# Side-chain changes in a nanobody against a class II aldolase/adducin domain protein

The target was a class II aldolase/adducin N-terminal domain-containing protein, and the binder was a 125-residue nanobody. Every structure here was a computer model, and every binding outcome was predicted from those models rather than measured.

Target sequence: MSDQEAELRDRIVRLGRSAEALGLVMHAQGNLSCRVPDTDLVLITPTHIPYSELEPGDLVTLDLRGRKVRGRHSPSSESSTHLLAYRAHSGVGGCVHVEPPYLNALYCVGEQLPNILGNFVYLFGGKGLAVAPPMASGSEEFAERSLAAMGDRHGVVWQNHGLFCVGRDIRLAFERCVAAEQAARVYYLTLALDAGRPAPIPPEVQTEMIRAARRLV

Starting nanobody: QVQLQESGGGLVQPGGSLRLSCAASGFTFILYAMGWFRQAPGKEREFVAASKTSDGSTNYADSVKGRFTISTDNAKNTVYLQMNSLNSGDTAVYYCAAVSLLDSDPGDPEDYDYWGQGTQVTVSS

Structure prediction before any mutation:
């Protein structure tokens, strides 16, 4: 195992614990993965291990076709979607699936998350989130349909399930998940203020925000 | 093994029409944008049209807007270019190309991952 792979294992464990602390996942929900730079190896979280107990040695190393290269545990049951993202998009270096409650609540009732916060705008390039209809996860068919729904966006809501985000590395994919849930939480709170629906950021301001943040994404 | 196979090129009169096809294999078609580019002798390869296979959205070069239509048949993994009102400026080798949907500019040939071998379109003078 390379020093680079070992460092990435530590990073995934820390991000998994952060996801739980932020309320993005509970117990063993969700999954995190990254591609080891300049290789065809993917590090992914195992099935059934809570983030509070997750250690770097518990992570699973797969090749791009899902063959286990290293690891004592079964990989996440949703690994097919992560692997397809890496195979189809050479610029993707990280994928994160979380089950955030505010975002899930909005999409369960047919709402969509508007562009009301600048961080959400620039992290998603002003395109917001895609939506995939409910279906059983864990198959190649699910992976294809989920990523087709995502299209050129960096996140897709699996309706009645959770959120899947991608990035050039796992930190950016994770930041996108955080930004989506925080924007959903803010949106929920704006509805409680009884002031009508919040107006989205004006399109020309969104364009300026995206241009100014280009180096961050 | 990725393959892009263009067909439908040929000789056509000014004002005429032609339909190009490109059959794709070896990659997950719905996750890509498909593009058409063209190159006249002595000129750089230029963007013509692109379509995102997932939602059918399109983008066109200004020189072909209103005359050319790009479309896809996702069941056959095939992209088409319908070319109407052809003129001598449209004479070129036309290339089919594929680019991943994420973080790519479908108008930039340097972003494209896969290319076909091209099909000649000649508008007679």

The site combined helical surface, including target L84, A88, E144, L147 and A148, with loops carrying H89, G151, D152 and H154. The nanobody's CDR1 loop lay against the helices, while CDR2 and CDR3 met the target's loops. Positions are numbered sequentially along each chain, not by an antibody scheme. Each mutant was compared with the parent sequence, meaning the best design up to that point.

## L to K at position 102

Changing L to K at position 102 probably left the binder binding the target far less tightly. In CDR3, the leucine had rested against target H89 and D152, whereas the mutant could not be placed reliably. Lysine might have paired with D152, but the cost of partly burying its charge may have outweighed that attraction.

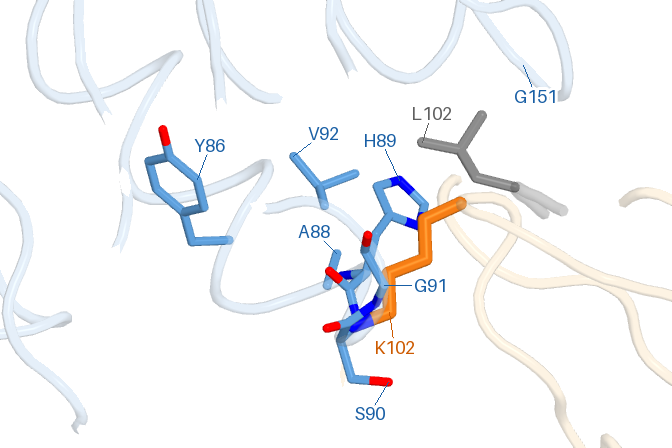
L to K at position 102, overlaid on the parent's pose near target H89, V92 and G151, with the old side chain gray, the new one orange and target residues blue. The close-ups each come from a single predicted structure, whose polar contacts are dashed; a bond that most other predictions lack is treated as absent in the text.

## L to F at position 102

With L changed to F at position 102, the predicted grip on the target was much looser. Phenylalanine preserved the hydrophobic character beside target H89 and D152, yet no dependable binding arrangement emerged. Its broad, rigid ring may have fitted this space poorly.

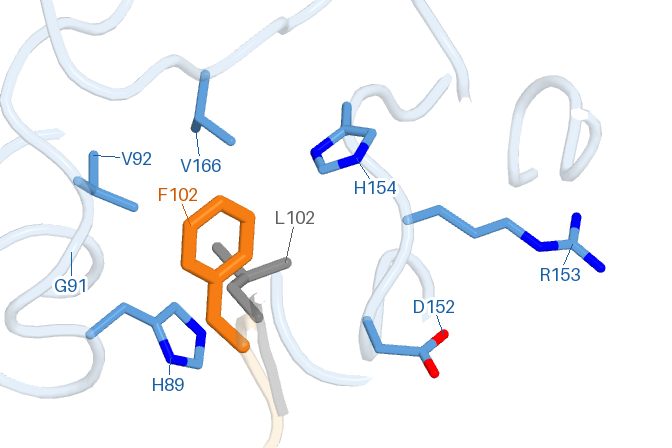
L to F at position 102, with target H89, V92, D152 and H154.

## S to D at position 100

In the mutant with S changed to D at position 100, predicted recognition of the target was far poorer. This CDR3 serine had touched and hydrogen-bonded to target H89. With aspartate, the complex became uncertain, perhaps because a larger, charged group was hard to accommodate so close to the target.

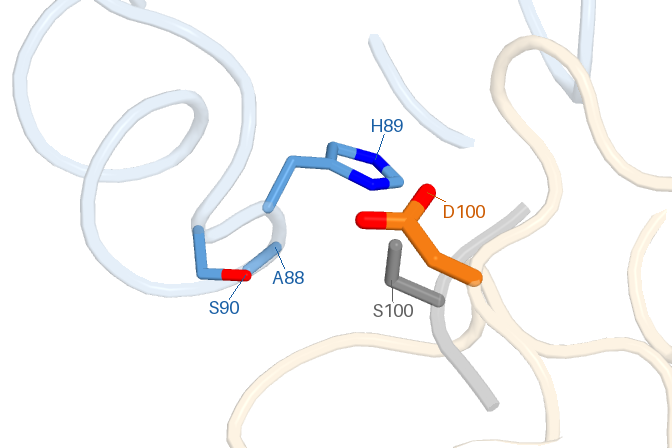
S to D at position 100, with target A88, H89 and S90.

## L to M at position 101

Changing L to M at position 101 rendered the binder more potent at binding in the model. Both side chains lay against target G151 and D152, so the contacts did not explain the gain. The flexible, unbranched methionine may have settled more comfortably on this loop. M101 was carried forward.

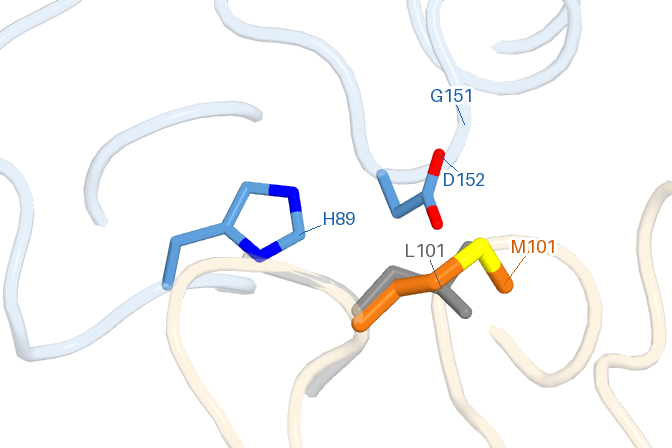
L to M at position 101, with target H89, G151 and D152.

## L to I at position 102

Changing L to I at position 102 probably tightened binding. Isoleucine kept the leucine's contacts with target H89 and D152 and also reached V92. The two side chains are the same size but branch differently, which suggested that shape improved the hydrophobic fit. I102 joined M101 in the parent sequence.

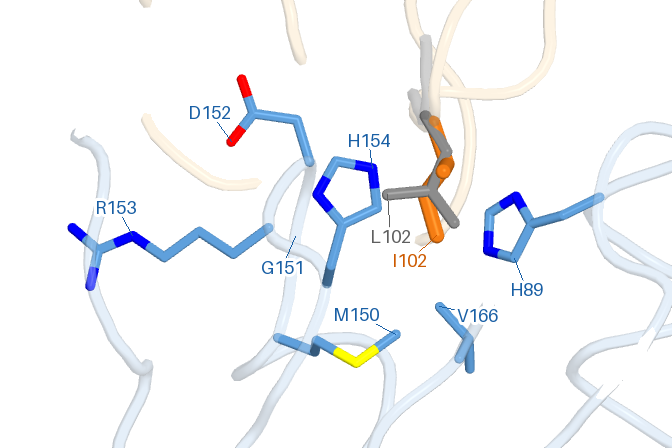
L to I at position 102, with target H89, D152, H154 and V166.

## K to H at position 52

After the change from K to H at position 52, the computed grip was looser. The CDR2 lysine had formed a salt bridge with target D152, despite lying near the positive charge of target K127. Histidine avoided that repulsion and still touched D152, but lost the bridge. Binder S54 gained packing and a hydrogen bond to the backbone of target A148, apparently too little to compensate. K52 stayed.

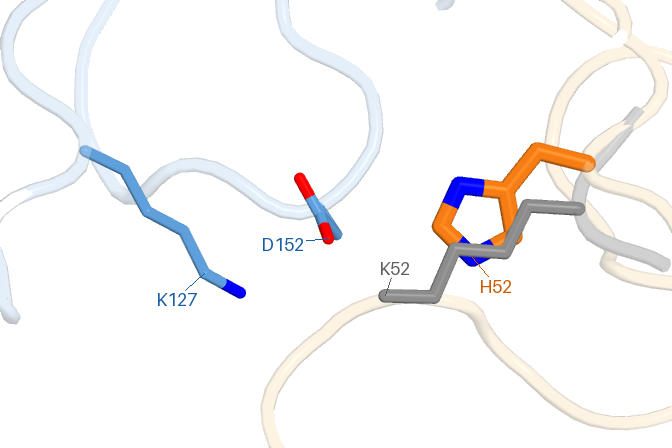
K to H at position 52, with target K127 and D152.

## Y to G at position 32

Changing Y to G at position 32 made predicted recognition much poorer. The CDR1 tyrosine had leaned on target A88 and hydrogen-bonded to its backbone. Glycine had no side chain to do either job and may also have loosened the loop. The model found no convincing placement for this mutant.

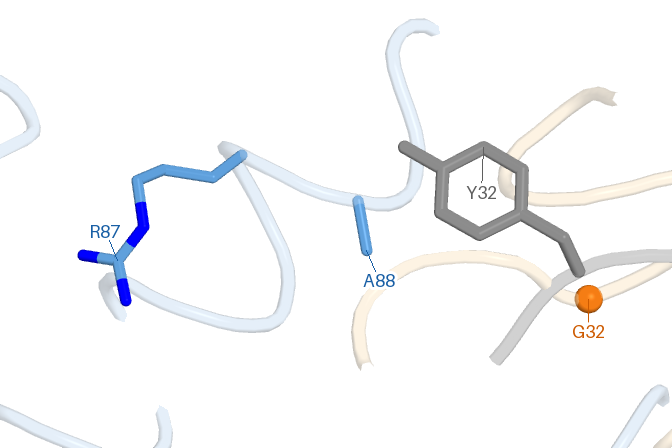
Y to G at position 32, overlaid on the parent's pose beside target R87 and A88.

## S to G at position 100

Changing S to G at position 100 raised the binder's predicted potency. The serine's hydrogen bond to target H89 gave way to a backbone-to-backbone bond with target A88. The backbones of binder M101 and I102 now bonded to H89, and binder Y32 switched its hydrogen bond from the backbone of A88 to that of R87.

Removing the side chain apparently let CDR3 nestle against the target and use its main chain instead. G100 entered the parent sequence alongside M101 and I102.

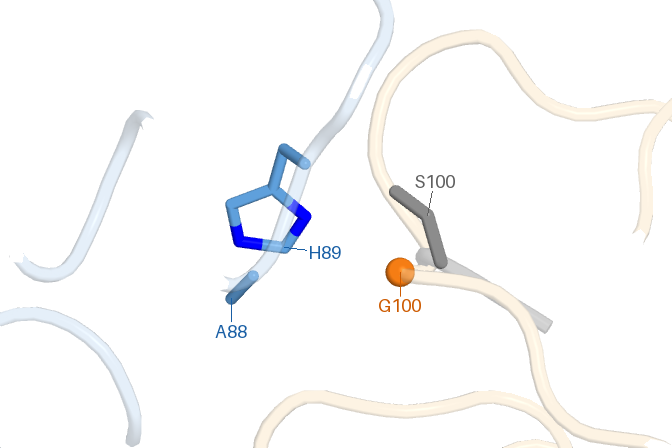
S to G at position 100, with target A88 and H89.

## I to Y at position 102

Changing I to Y at position 102 probably weakened binding. Like isoleucine, tyrosine touched target H89, V92, D152 and V166. It also reached R153 and H154, and hydrogen-bonded to H154 and R176. However, the backbone bonds from binder positions 101 and 102 to H89 disappeared, as did the bond from binder Y32 to R87.

The bulky ring may have nudged the loop out of place, in a trade that even relief of the repulsion between binder K52 and target K127 did not repay. I102 was retained.

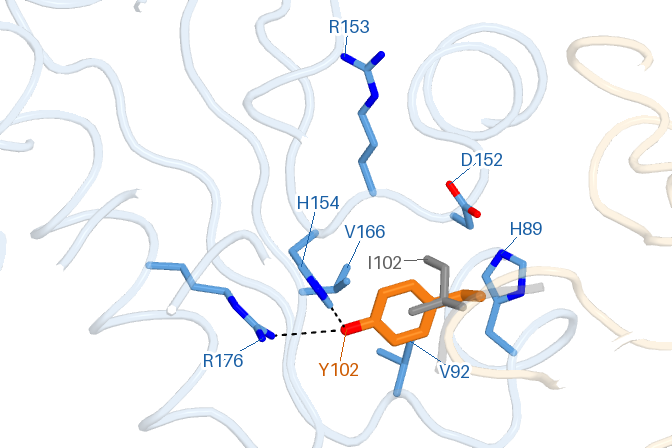
I to Y at position 102, with target H89, V92, H154 and R176.

## D to Y at position 103

The mutant with D changed to Y at position 103 had a far looser predicted grip. The CDR3 aspartate had sat against target H154 and hydrogen-bonded to it, a natural pairing for a carboxylate and a histidine. Tyrosine left the binding arrangement unresolved, possibly because its hydroxyl, at the end of a large ring, could not reproduce that short link.

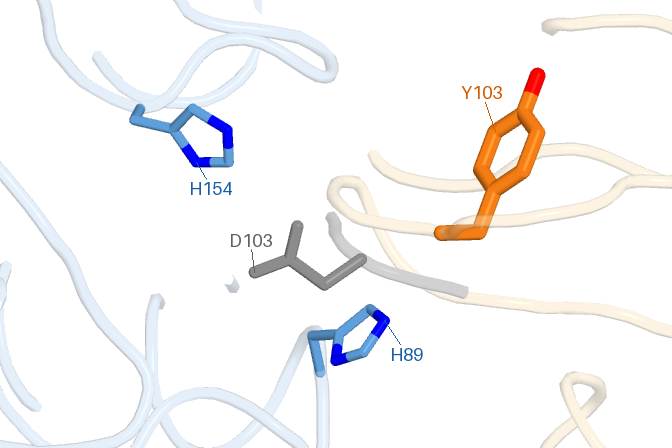
D to Y at position 103, with target H89 and H154.

## I to F at position 30

With I changed to F at position 30, modelled recognition was poorer. The CDR1 isoleucine had touched target A148. Phenylalanine kept that contact and extended to E144, but neighboring binder L31 lost touch with A148. The ring seemed to gain surface at its neighbor's expense, and I30 remained.

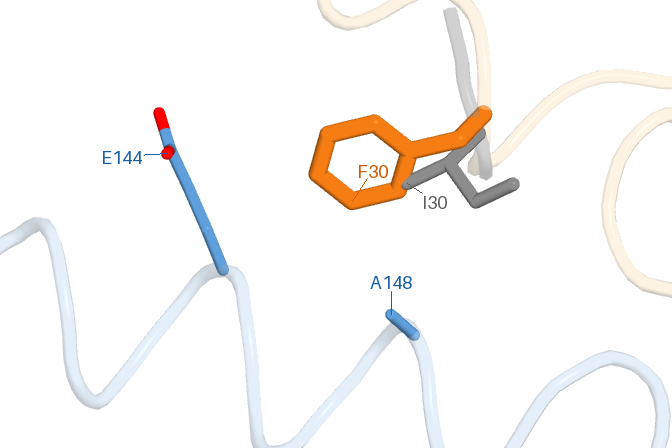
I to F at position 30, with target E144 and A148.

## L to F at position 31

Changing L to F at position 31 was predicted to render the binder much less potent. The CDR1 leucine had nestled in a hydrophobic patch formed by target L84, A88, L147 and A148. Phenylalanine touched all of these plus E144, but binder T28 lost its contact with E144 and Y32 lost its bond to R87. The larger side chain plausibly pushed CDR1 out of its favored position.

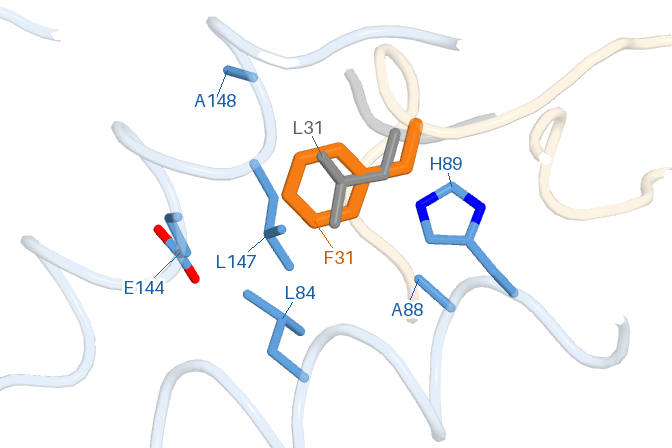
L to F at position 31, with target L84, A88, E144, L147 and A148.

## L to P at position 31

Changing L to P at position 31 probably left binding far weaker, and the model could not settle on a complex. Proline is too short to reach as leucine did among target L84, A88, L147 and A148, and it constrains the backbone. Together with the phenylalanine result, this suggested that the patch required a particular size and shape.

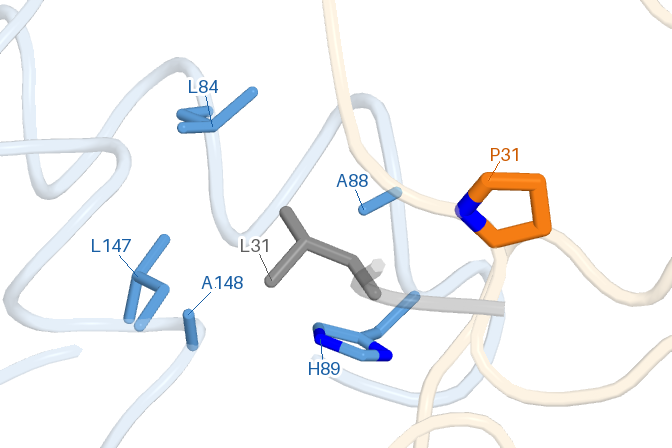
L to P at position 31, overlaid on the parent's pose near target L84, A88, L147 and A148.

## G to E at position 100

Changing G to E at position 100 greatly loosened the expected grip. Glycine had bonded backbone to backbone with target A88, whereas the glutamate mutant had no trustworthy placement. As with aspartate earlier, bulk, charge or both may have prevented a close approach.

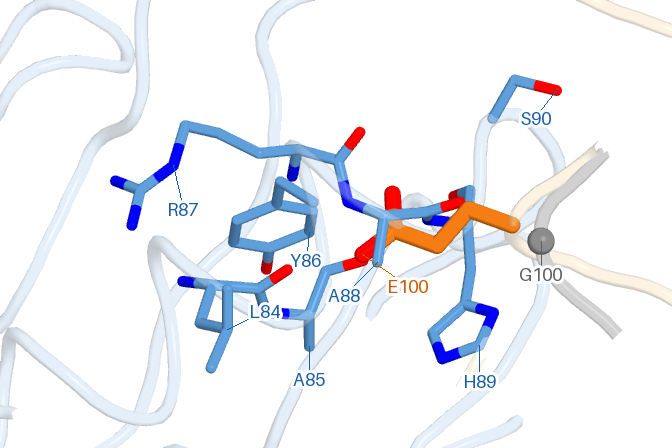
G to E at position 100, overlaid on the parent's pose near target R87, A88, H89 and S90.

## The resulting design

The best design combined S to G at position 100, L to M at position 101 and L to I at position 102. It was predicted to bind far better than the starting nanobody, with a confidently modelled interface that also included a hydrogen bond from binder D113 to target S90.

Final nanobody: QVQLQESGGGLVQPGGSLRLSCAASGFTFILYAMGWFRQAPGKEREFVAASKTSDGSTNYADSVKGRFTISTDNAKNTVYLQMNSLNSGDTAVYYCAAVGMIDSDPGDPEDYDYWGQGTQVTVSS

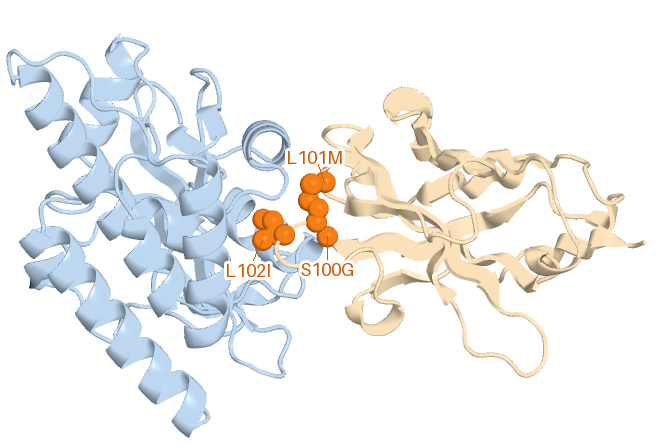
The whole final complex, with the target pale blue, the binder pale orange and side chains that differ from the start as orange spheres.

## What the target wanted from a binder

On the helices, the predictions favored aliphatic side chains at binder positions 30 and 31, especially leucine at 31 in the patch of target L84, A88, L147 and A148. They also favored keeping binder Y32, which bonded to the target backbone.

Against the loops, they favored glycine at binder position 100, with the CDR3 backbone bonding to target A88 and H89. Flexible methionine suited position 101, and compact, branched isoleucine suited position 102. Binder K52 and D103 supplied the preferred charged partners for target D152 and H154, respectively.

The predictions argued against aromatic rings at binder positions 30, 31, 102 and 103, acidic residues at 100, lysine at 102, histidine at 52, proline at 31 and glycine at 32. Overall, they favored a close fit that preserved neighboring interactions over extra contacts from a larger side chain.